Interviewer: The target is a hemerythrin-like domain-containing protein from Rhizobium giardinii.

Target sequence: MHERKLTLCSTLEDIADSLPERVERLTCLTVASALLPLLHHAHHLEETIIFPAYDALPDATKAAGTTQRLRIEHVEDECFADELTEILFKIGREGEVANAEMFGFMLRGFFEGTRRHIAFESEHIAPIVRAAFAKAPHEI

Starting nanobody, numbered sequentially: QVQLQESGGGLVQAGGSLRLSCAVSGITVSTAIMYWYRQAPGKQRELVAIILKSGIRLYADSAKGRFTISRDNTKNTVYLQMDNLKPEDTAVYYCNAFSSLIEYWGQGTQVTVSS

Modelled complex:
Amino acid sequence: MHERKLTLCSTLEDIADSLPERVERLTCLTVASALLPLLHHAHHLEETIIFPAYDALPDATKAAGTTQRLRIEHVEDECFADELTEILFKIGREGEVANAEMFGFMLRGFFEGTRRHIAFESEHIAPIVRAAFAKAPHEI
Amino acid sequence: QVQLQESGGGLVQAGGSLRLSCAVSGITVSTAIMYWYRQAPGKQRELVAIILKSGIRLYADSAKGRFTISRDNTKNTVYLQMDNLKPEDTAVYYCNAFSSLIEYWGQGTQVTVSS
């Protein structure tokens, strides 16, 4: 799931770099259709499988409140993605970029934040959960 | 008819603070993307800060750590708190709204930072 989110981040970066004159409408429509479904699916898996496994670990092996913060970030990222999707559909359907500087700023804020979120999970959540599964894989 | 009216600009010494206000009528600030541009004489405008409908805040590198965008939904007003001001912050500051795919601009308020 992280790999697919990073691929979308790369595509969003390409869109940001193409503004305003070189933007490809089909790319905007494709990302607009895919972004929220991918985030919902990825966040659902994390919140139903990964975060509960992390939370079940002994208090000495984890930081308090970590998964609650990550759930808040998931909500924020989904709201942000919804706002981007509105503008991406407009560009894809109509071919006009109403405010390229504002939109580029939004795109960069989103994909940079998403990359930081993924890096945190890869560095601090996944290794601990994987180690726990290696010791007791039948419990999950 | 959407109106954005900035206030709070003025002359301040370097290191000082100002709070800009943007009173909005005709749209609800919580349903719009609200943002601040600035433009110094002879320079292109530059985006300073954005607050999204969801409340997520984004800042230009030149503003990070010194400026804070916020909104008060009961007053339908957006703020830009500017701390540790520098002479290079001297500009006309414009409040802006992006709502229903239409961009609205305020009249601007002058900020002058003396060294």
């Amino acid at each position: 799931m992280h790999e697919r989110k990073l691929t979308l981040c790369s595509t969003l970066e390409d869109i940001a770099d193409s503004l305003p004159e070189r933007v490809e409408r089909l790319t905007c429509l494709t990302v607009a259709s895919a972004l929220l479904p991918l985030l919902h699916h990825a966040h659902h898996l994390e919140e139903t499988i990964i975060f509960p496994a992390y939370d079940a670990l002994p208090d000495a092996t984890k930081a308090a409140g970590t998964t609650q913060r990550l759930r808040i970030e998931h909500v924020e990222d989904e709201c942000f993605a919804d706002e981007l999707t509105e503008i991406l559909f407009k560009i894809g359907r109509e071919g006009e970029v109403a405010n390229a500087e504002m939109f580029g700023f939004m795109l960069r804020g989103f994909f940079e934040g998403t990359r930081r979120h993924i890096a945190f999970e890869s560095e601090h959540i996944a290794p601990i959960v994987r180690a726990a599964f290696a010791k007791a894989p039948h419990e999950i | 008819q959407v109106q954005l009216q900035e206030s709070g600009g003025g002359l301040v010494q370097a290191g000082g603070s100002l709070r800009l206000s943007c009173a909005v009528s005709g749209i609800t600030v919580s349903t719009a993307i609200m943002y601040w541009y600035r433009q110094a004489p002879g320079k292109q405008r530059e985006l300073v800060a954005i607050i999204l409908k969801s409340g997520i805040r984004l800042y230009a590198d030149s503003a990070k750590g010194r400026f804070t965008i916020s909104r008060d939904n009961t007053k339908n007003t957006v703020y830009l708190q500017m701390d540790n001001l520098k002479p290079e912050d001297t500009a006309v500051y414009y409040c802006n709204a992006f709502s229903s795919l239409i961009e609205y601009w305020g009249q601007g308020t002058q900020v002058t930072v003396s060294s």

Designer: Every structure and binding outcome here comes from prediction, with nothing measured.

Interviewer: The first mutant combines L52H, L58Y and Y59F in the nanobody's CDR2. What do the original residues touch?

Designer: Leu52 lies against the target's Phe80, Glu83 and Met106, and Leu58 against its Phe80, Phe105 and Met106, while Tyr59 grazes Phe105. The mutant is expected to be a much weaker binder and cannot be placed reliably. Replacing both leucines with more polar rings may disrupt hydrophobic packing, but no single swap can be blamed.

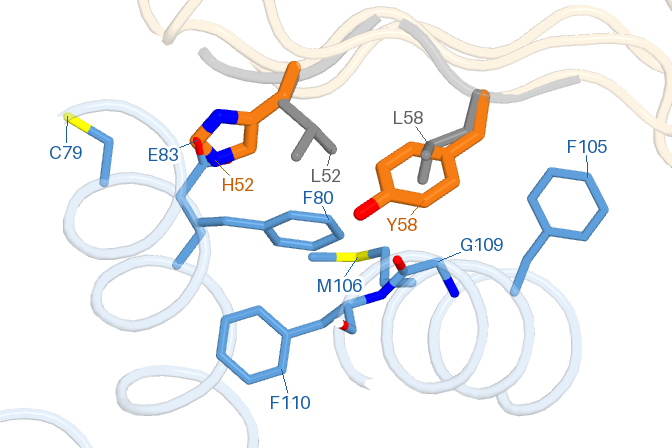
L52H and L58Y overlaid on the earlier pose near target Phe80, Phe105 and Met106, with old side chains gray, new ones orange and target residues blue. In every panel, a dashed line is a polar contact in that particular model; the text goes by what most predictions agree on, which may be fewer bonds.

Interviewer: The starting design remains the template, then. What about L52I alone, against target Phe80, Glu83 and Met106?

Designer: Predicted binding is about the same. Isoleucine keeps those partners, as suits a similarly sized hydrophobe. Elsewhere, the nanobody's Ile50 gains target Met102, while its Leu58 loses Phe80 and Phe105. Leucine stays.

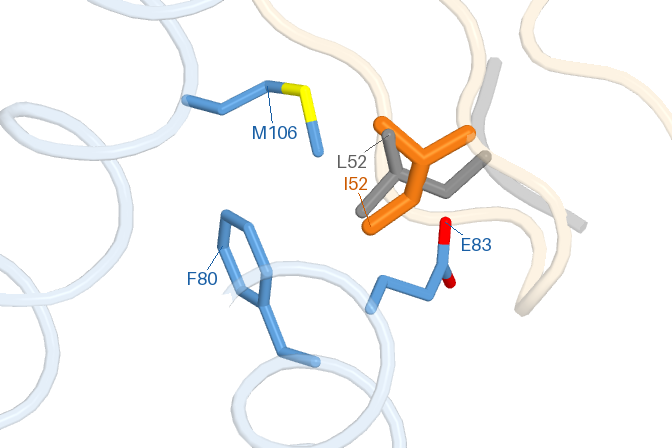
L52I beside target Phe80, Glu83 and Met106.

Interviewer: And Y59R, where tyrosine only brushes the target's Phe105?

Designer: That is a predicted loss, so it is dropped. Arginine brushes Phe105 just as lightly, and the contacts don't explain the difference.

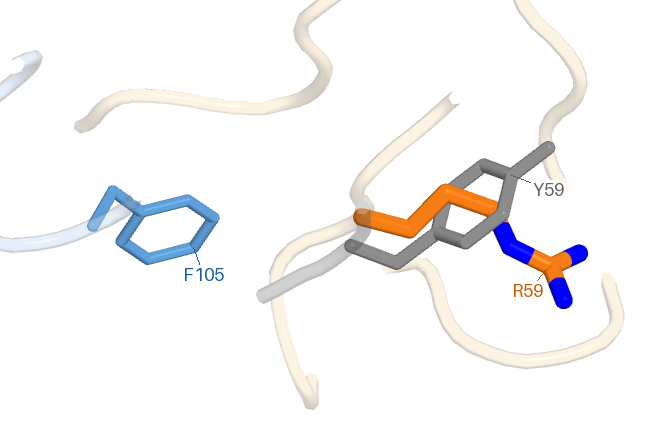
Y59R near target Phe105.

Interviewer: What happens with I56F, also in CDR2?

Designer: Ile56 rests on the target's Glu76 and Phe80. The mutant is expected to be a weaker binder, although phenylalanine touches the same residues. A rigid, nonpolar ring may fit poorly at this acidic edge. The template stands.

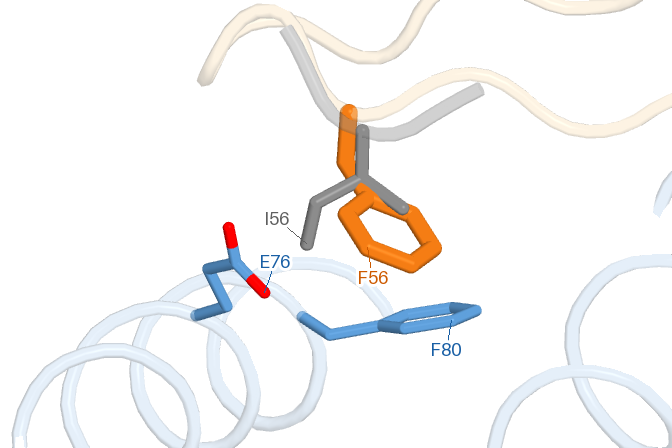
I56F beside target Glu76 and Phe80.

Interviewer: What if L52Y puts tyrosine where leucine meets target Phe80, Glu83 and Met106?

Designer: The prediction is essentially level, but the nanobody binds in a different pose. Tyr52 touches the target's Leu36 and Asp82 and hydrogen bonds to Glu78. This says little about whether tyrosine fits the original site, and the swap is not kept.

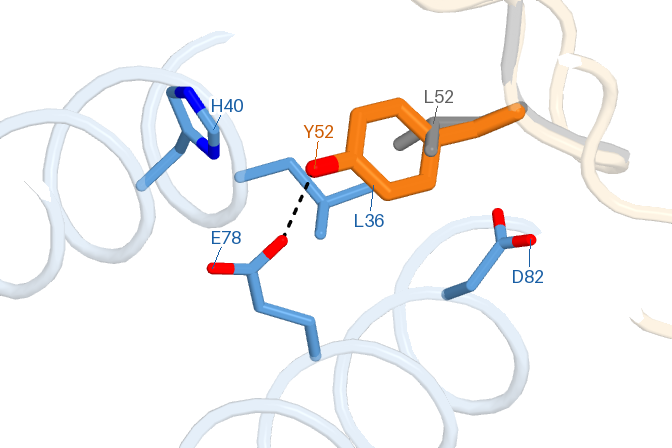
L52Y with the old binder overlaid on the new pose, near target Leu36, His40, Glu78 and Asp82.

Interviewer: How does Y35D in CDR1 fare?

Designer: Tyr35 hydrogen bonds to the target's Asn99 and touches Met102. The swap gives a predicted gain and becomes the template. Asp35 keeps Met102 but gives up the hydrogen bond. The nanobody's Ile50 picks up Met102 and its Leu101 picks up Ile87, while its Tyr37 loses target Glu101 and its Leu58 loses Phe80. Removing a bulky ring may let the surfaces settle differently, though the contacts offer no clear explanation.

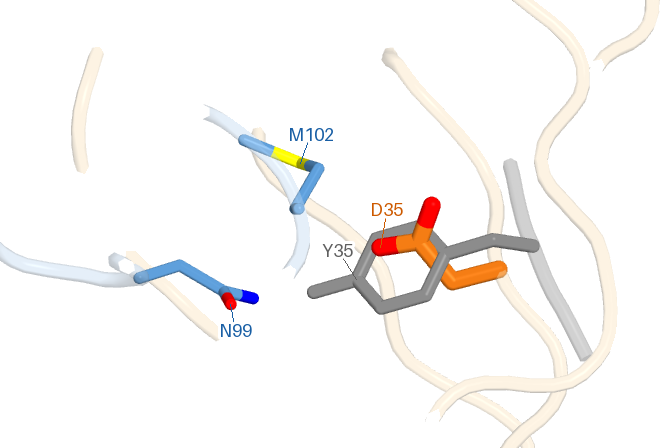
Y35D beside target Asn99 and Met102.

Interviewer: Next is L101V, in CDR3.

Designer: In this template, Leu101 reaches the target's Glu86, Ile87 and Lys90. Little change in binding is expected. The shorter valine retains only Lys90, while the nanobody's Leu58 regains Phe80, which may compensate. The template keeps leucine.

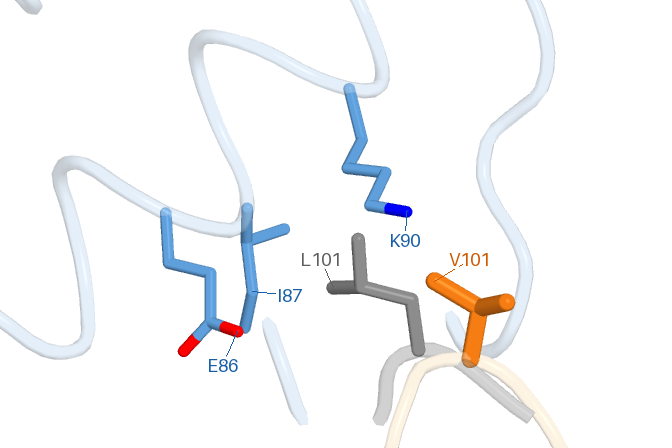
L101V near target Glu86, Ile87 and Lys90.

Interviewer: What about I50R in CDR2?

Designer: Ile50 sits on the target's Met102 and Phe105. The predicted loss is large, and no dependable binding arrangement emerges. A long, charged side chain is probably costly to bury against these hydrophobic residues, so isoleucine stays.

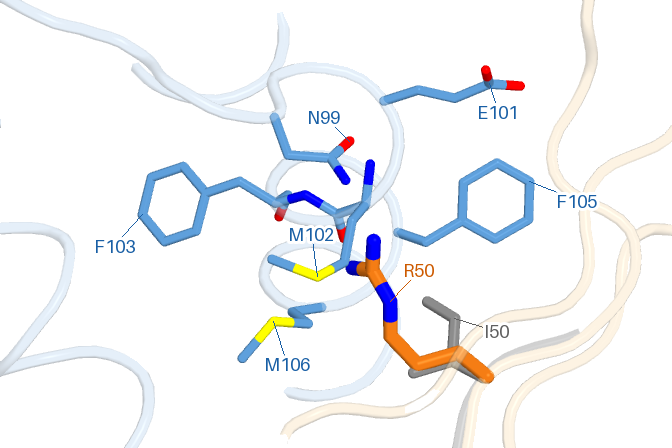
I50R overlaid on the earlier pose near target Met102, Phe105 and Met106.

Interviewer: And I50Y, S54W and F98W together?

Designer: Besides Ile50's contacts with Met102 and Phe105, Ser54 hydrogen bonds to target Glu83 through backbone and side chain, and Phe98 in CDR3 touches target Ile87, Ala98 and Met102. This mutant is expected to be a far weaker binder, and its placement is uncertain. Every swap adds bulk, so crowding is plausible, but their effects cannot be separated. None is kept.

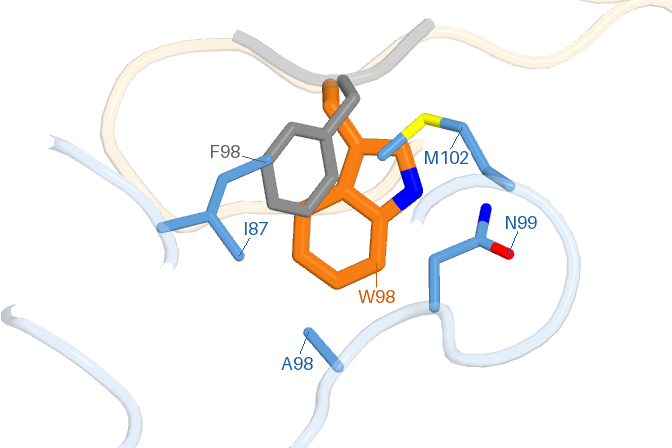
F98W overlaid on the earlier pose near target Ile87, Ala98, Asn99 and Met102.

Interviewer: What does L58D do, now that Leu58 rests on the target's Met106?

Designer: It brings a large predicted loss, with no convincing docked structure. Aspartate would put a charge by the hydrophobic patch of Phe80, Phe105 and Met106, likely shedding water without finding a partner. The template is unchanged.

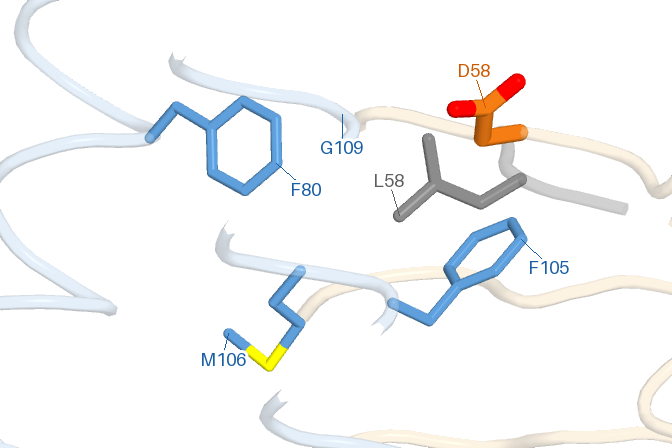
L58D near target Phe80, Phe105, Met106 and Gly109.

Interviewer: Now S54A, I56R and Y59W, all in CDR2?

Designer: Ser54 hydrogen bonds to target Glu83, Ile56 lies on Glu76 and Phe80, and Tyr59 skims Phe105. The combination is expected to be a stronger binder, and all three swaps enter the template. Ala54 keeps the backbone bond to Glu83 and touches Cys79. Arg56 forms a salt bridge with Asp77 while still meeting Phe80, and Trp59 only skims Phe105. The nanobody's Leu58 regains Phe80, and its Leu101 loses Ile87. The salt bridge could contribute, but this mutant cannot assign credit.

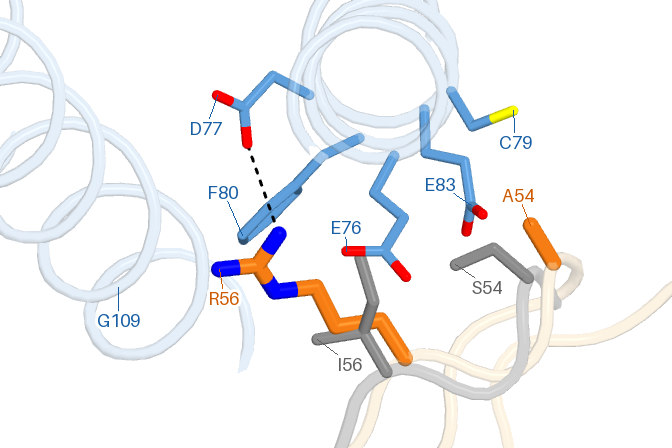
I56R and S54A near target Asp77, Cys79, Phe80 and Glu83.

Interviewer: What if R56G removes the side chain that meets target Asp77 and Phe80?

Designer: A weaker binder is expected. Glycine makes no lasting contact, and the nanobody's Ile50 loses Phe105. That suggests arginine's side chain contributes, although glycine may also loosen the loop. Arg56 stays.

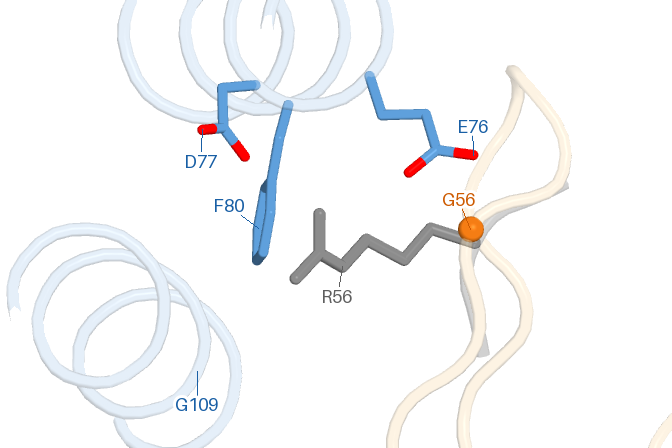
R56G near target Glu76, Asp77 and Phe80.

Interviewer: And I102R in the nanobody's CDR3?

Designer: Ile102 has no consistent contact with the target. Predicted binding holds steady, probably because arginine finds no partner either. The swap is left out.

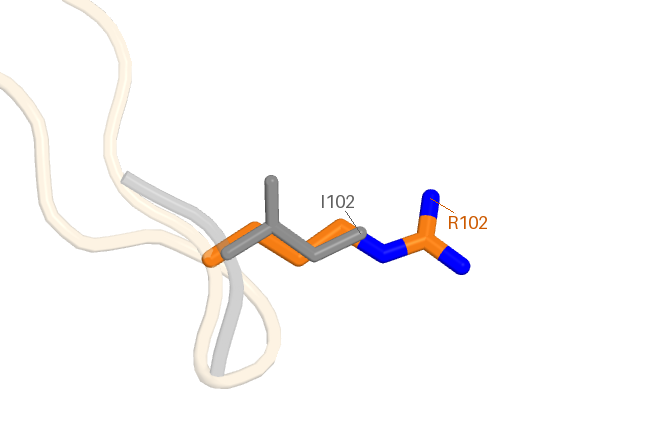
I102R, with no target residue close enough to be drawn.

Interviewer: How about R56F, again replacing the residue that meets target Asp77 and Phe80?

Designer: Here the predicted loss is large. Phenylalanine makes no stable contact, while the nanobody's Leu58 loses Phe80 and its Phe98 loses Asn99. Phenylalanine also fared worse than isoleucine here, so the ring may be awkward in itself, besides forfeiting the salt bridge. The template keeps arginine.

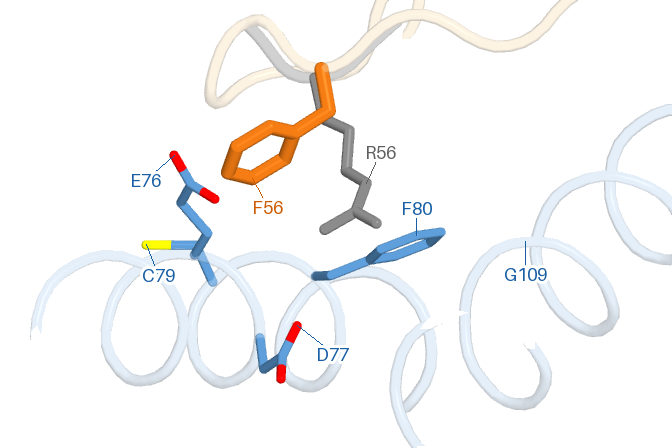
R56F near target Glu76, Asp77, Cys79 and Phe80.

Interviewer: What about L101Y in CDR3?

Designer: The template's Leu101 now touches only the target's Lys90. Tyrosine yields a predicted gain and is kept. It reaches Ile87 as well as Lys90, and its broad ring may cover their nonpolar surfaces better than leucine or valine can.

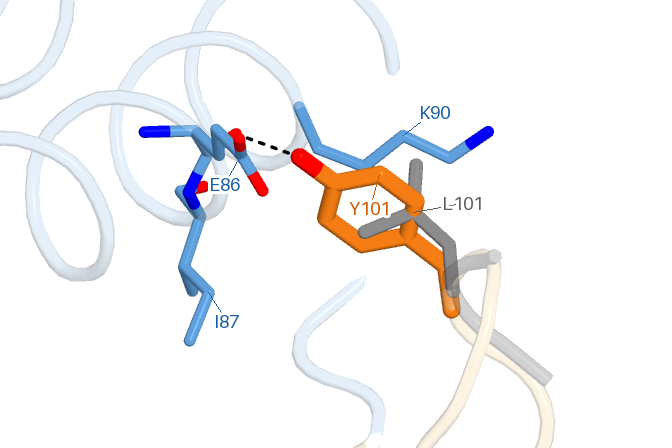
L101Y near target Glu86, Ile87 and Lys90.

Interviewer: Which design comes out best overall?

Designer: The one carrying Y35D, S54A, I56R, Y59W and L101Y. It is expected to be a much stronger binder than the starting nanobody, with a confidently modelled interface.

Final sequence: QVQLQESGGGLVQAGGSLRLSCAVSGITVSTAIMDWYRQAPGKQRELVAIILKAGRRLWADSAKGRFTISRDNTKNTVYLQMDNLKPEDTAVYYCNAFSSYIEYWGQGTQVTVSS

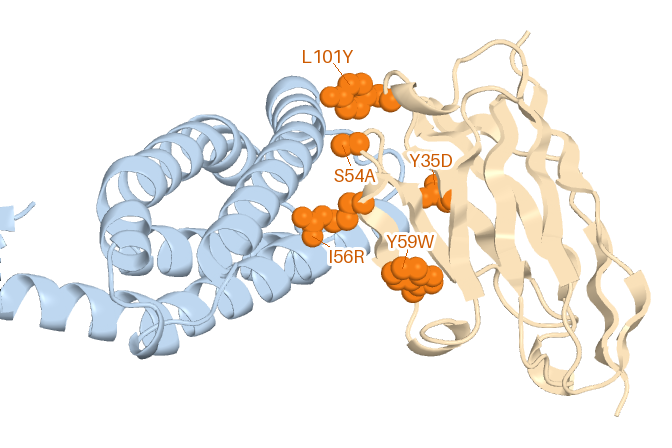
The final complex, with the target pale blue, the nanobody pale orange and side chains that differ from the start as orange spheres.

Interviewer: So what does this target want from a binder?

Designer: The predictions favor hydrophobic side chains over its helical patch of Phe80, Met102, Phe105 and Met106, supplied by the nanobody's Ile33, Leu47, Ile50, Leu52, Leu58 and Phe98. Isoleucine also serves at 52. On the nanobody, they prefer aspartate to tyrosine at 35, and tyrosine at 101 against target Ile87 and Lys90.

Around that core, the modelled interface pairs the nanobody's Arg56 and Lys53 with target Asp77 and Glu86. The backbone at 53 and 54 hydrogen bonds to target Glu83, and the nanobody's Tyr37 and Glu103 do so to target Asn99.

The predictions argue against arginine at nanobody positions 50 or 59, aspartate at 58, phenylalanine or glycine at 56, and introducing several bulky rings into the core at once.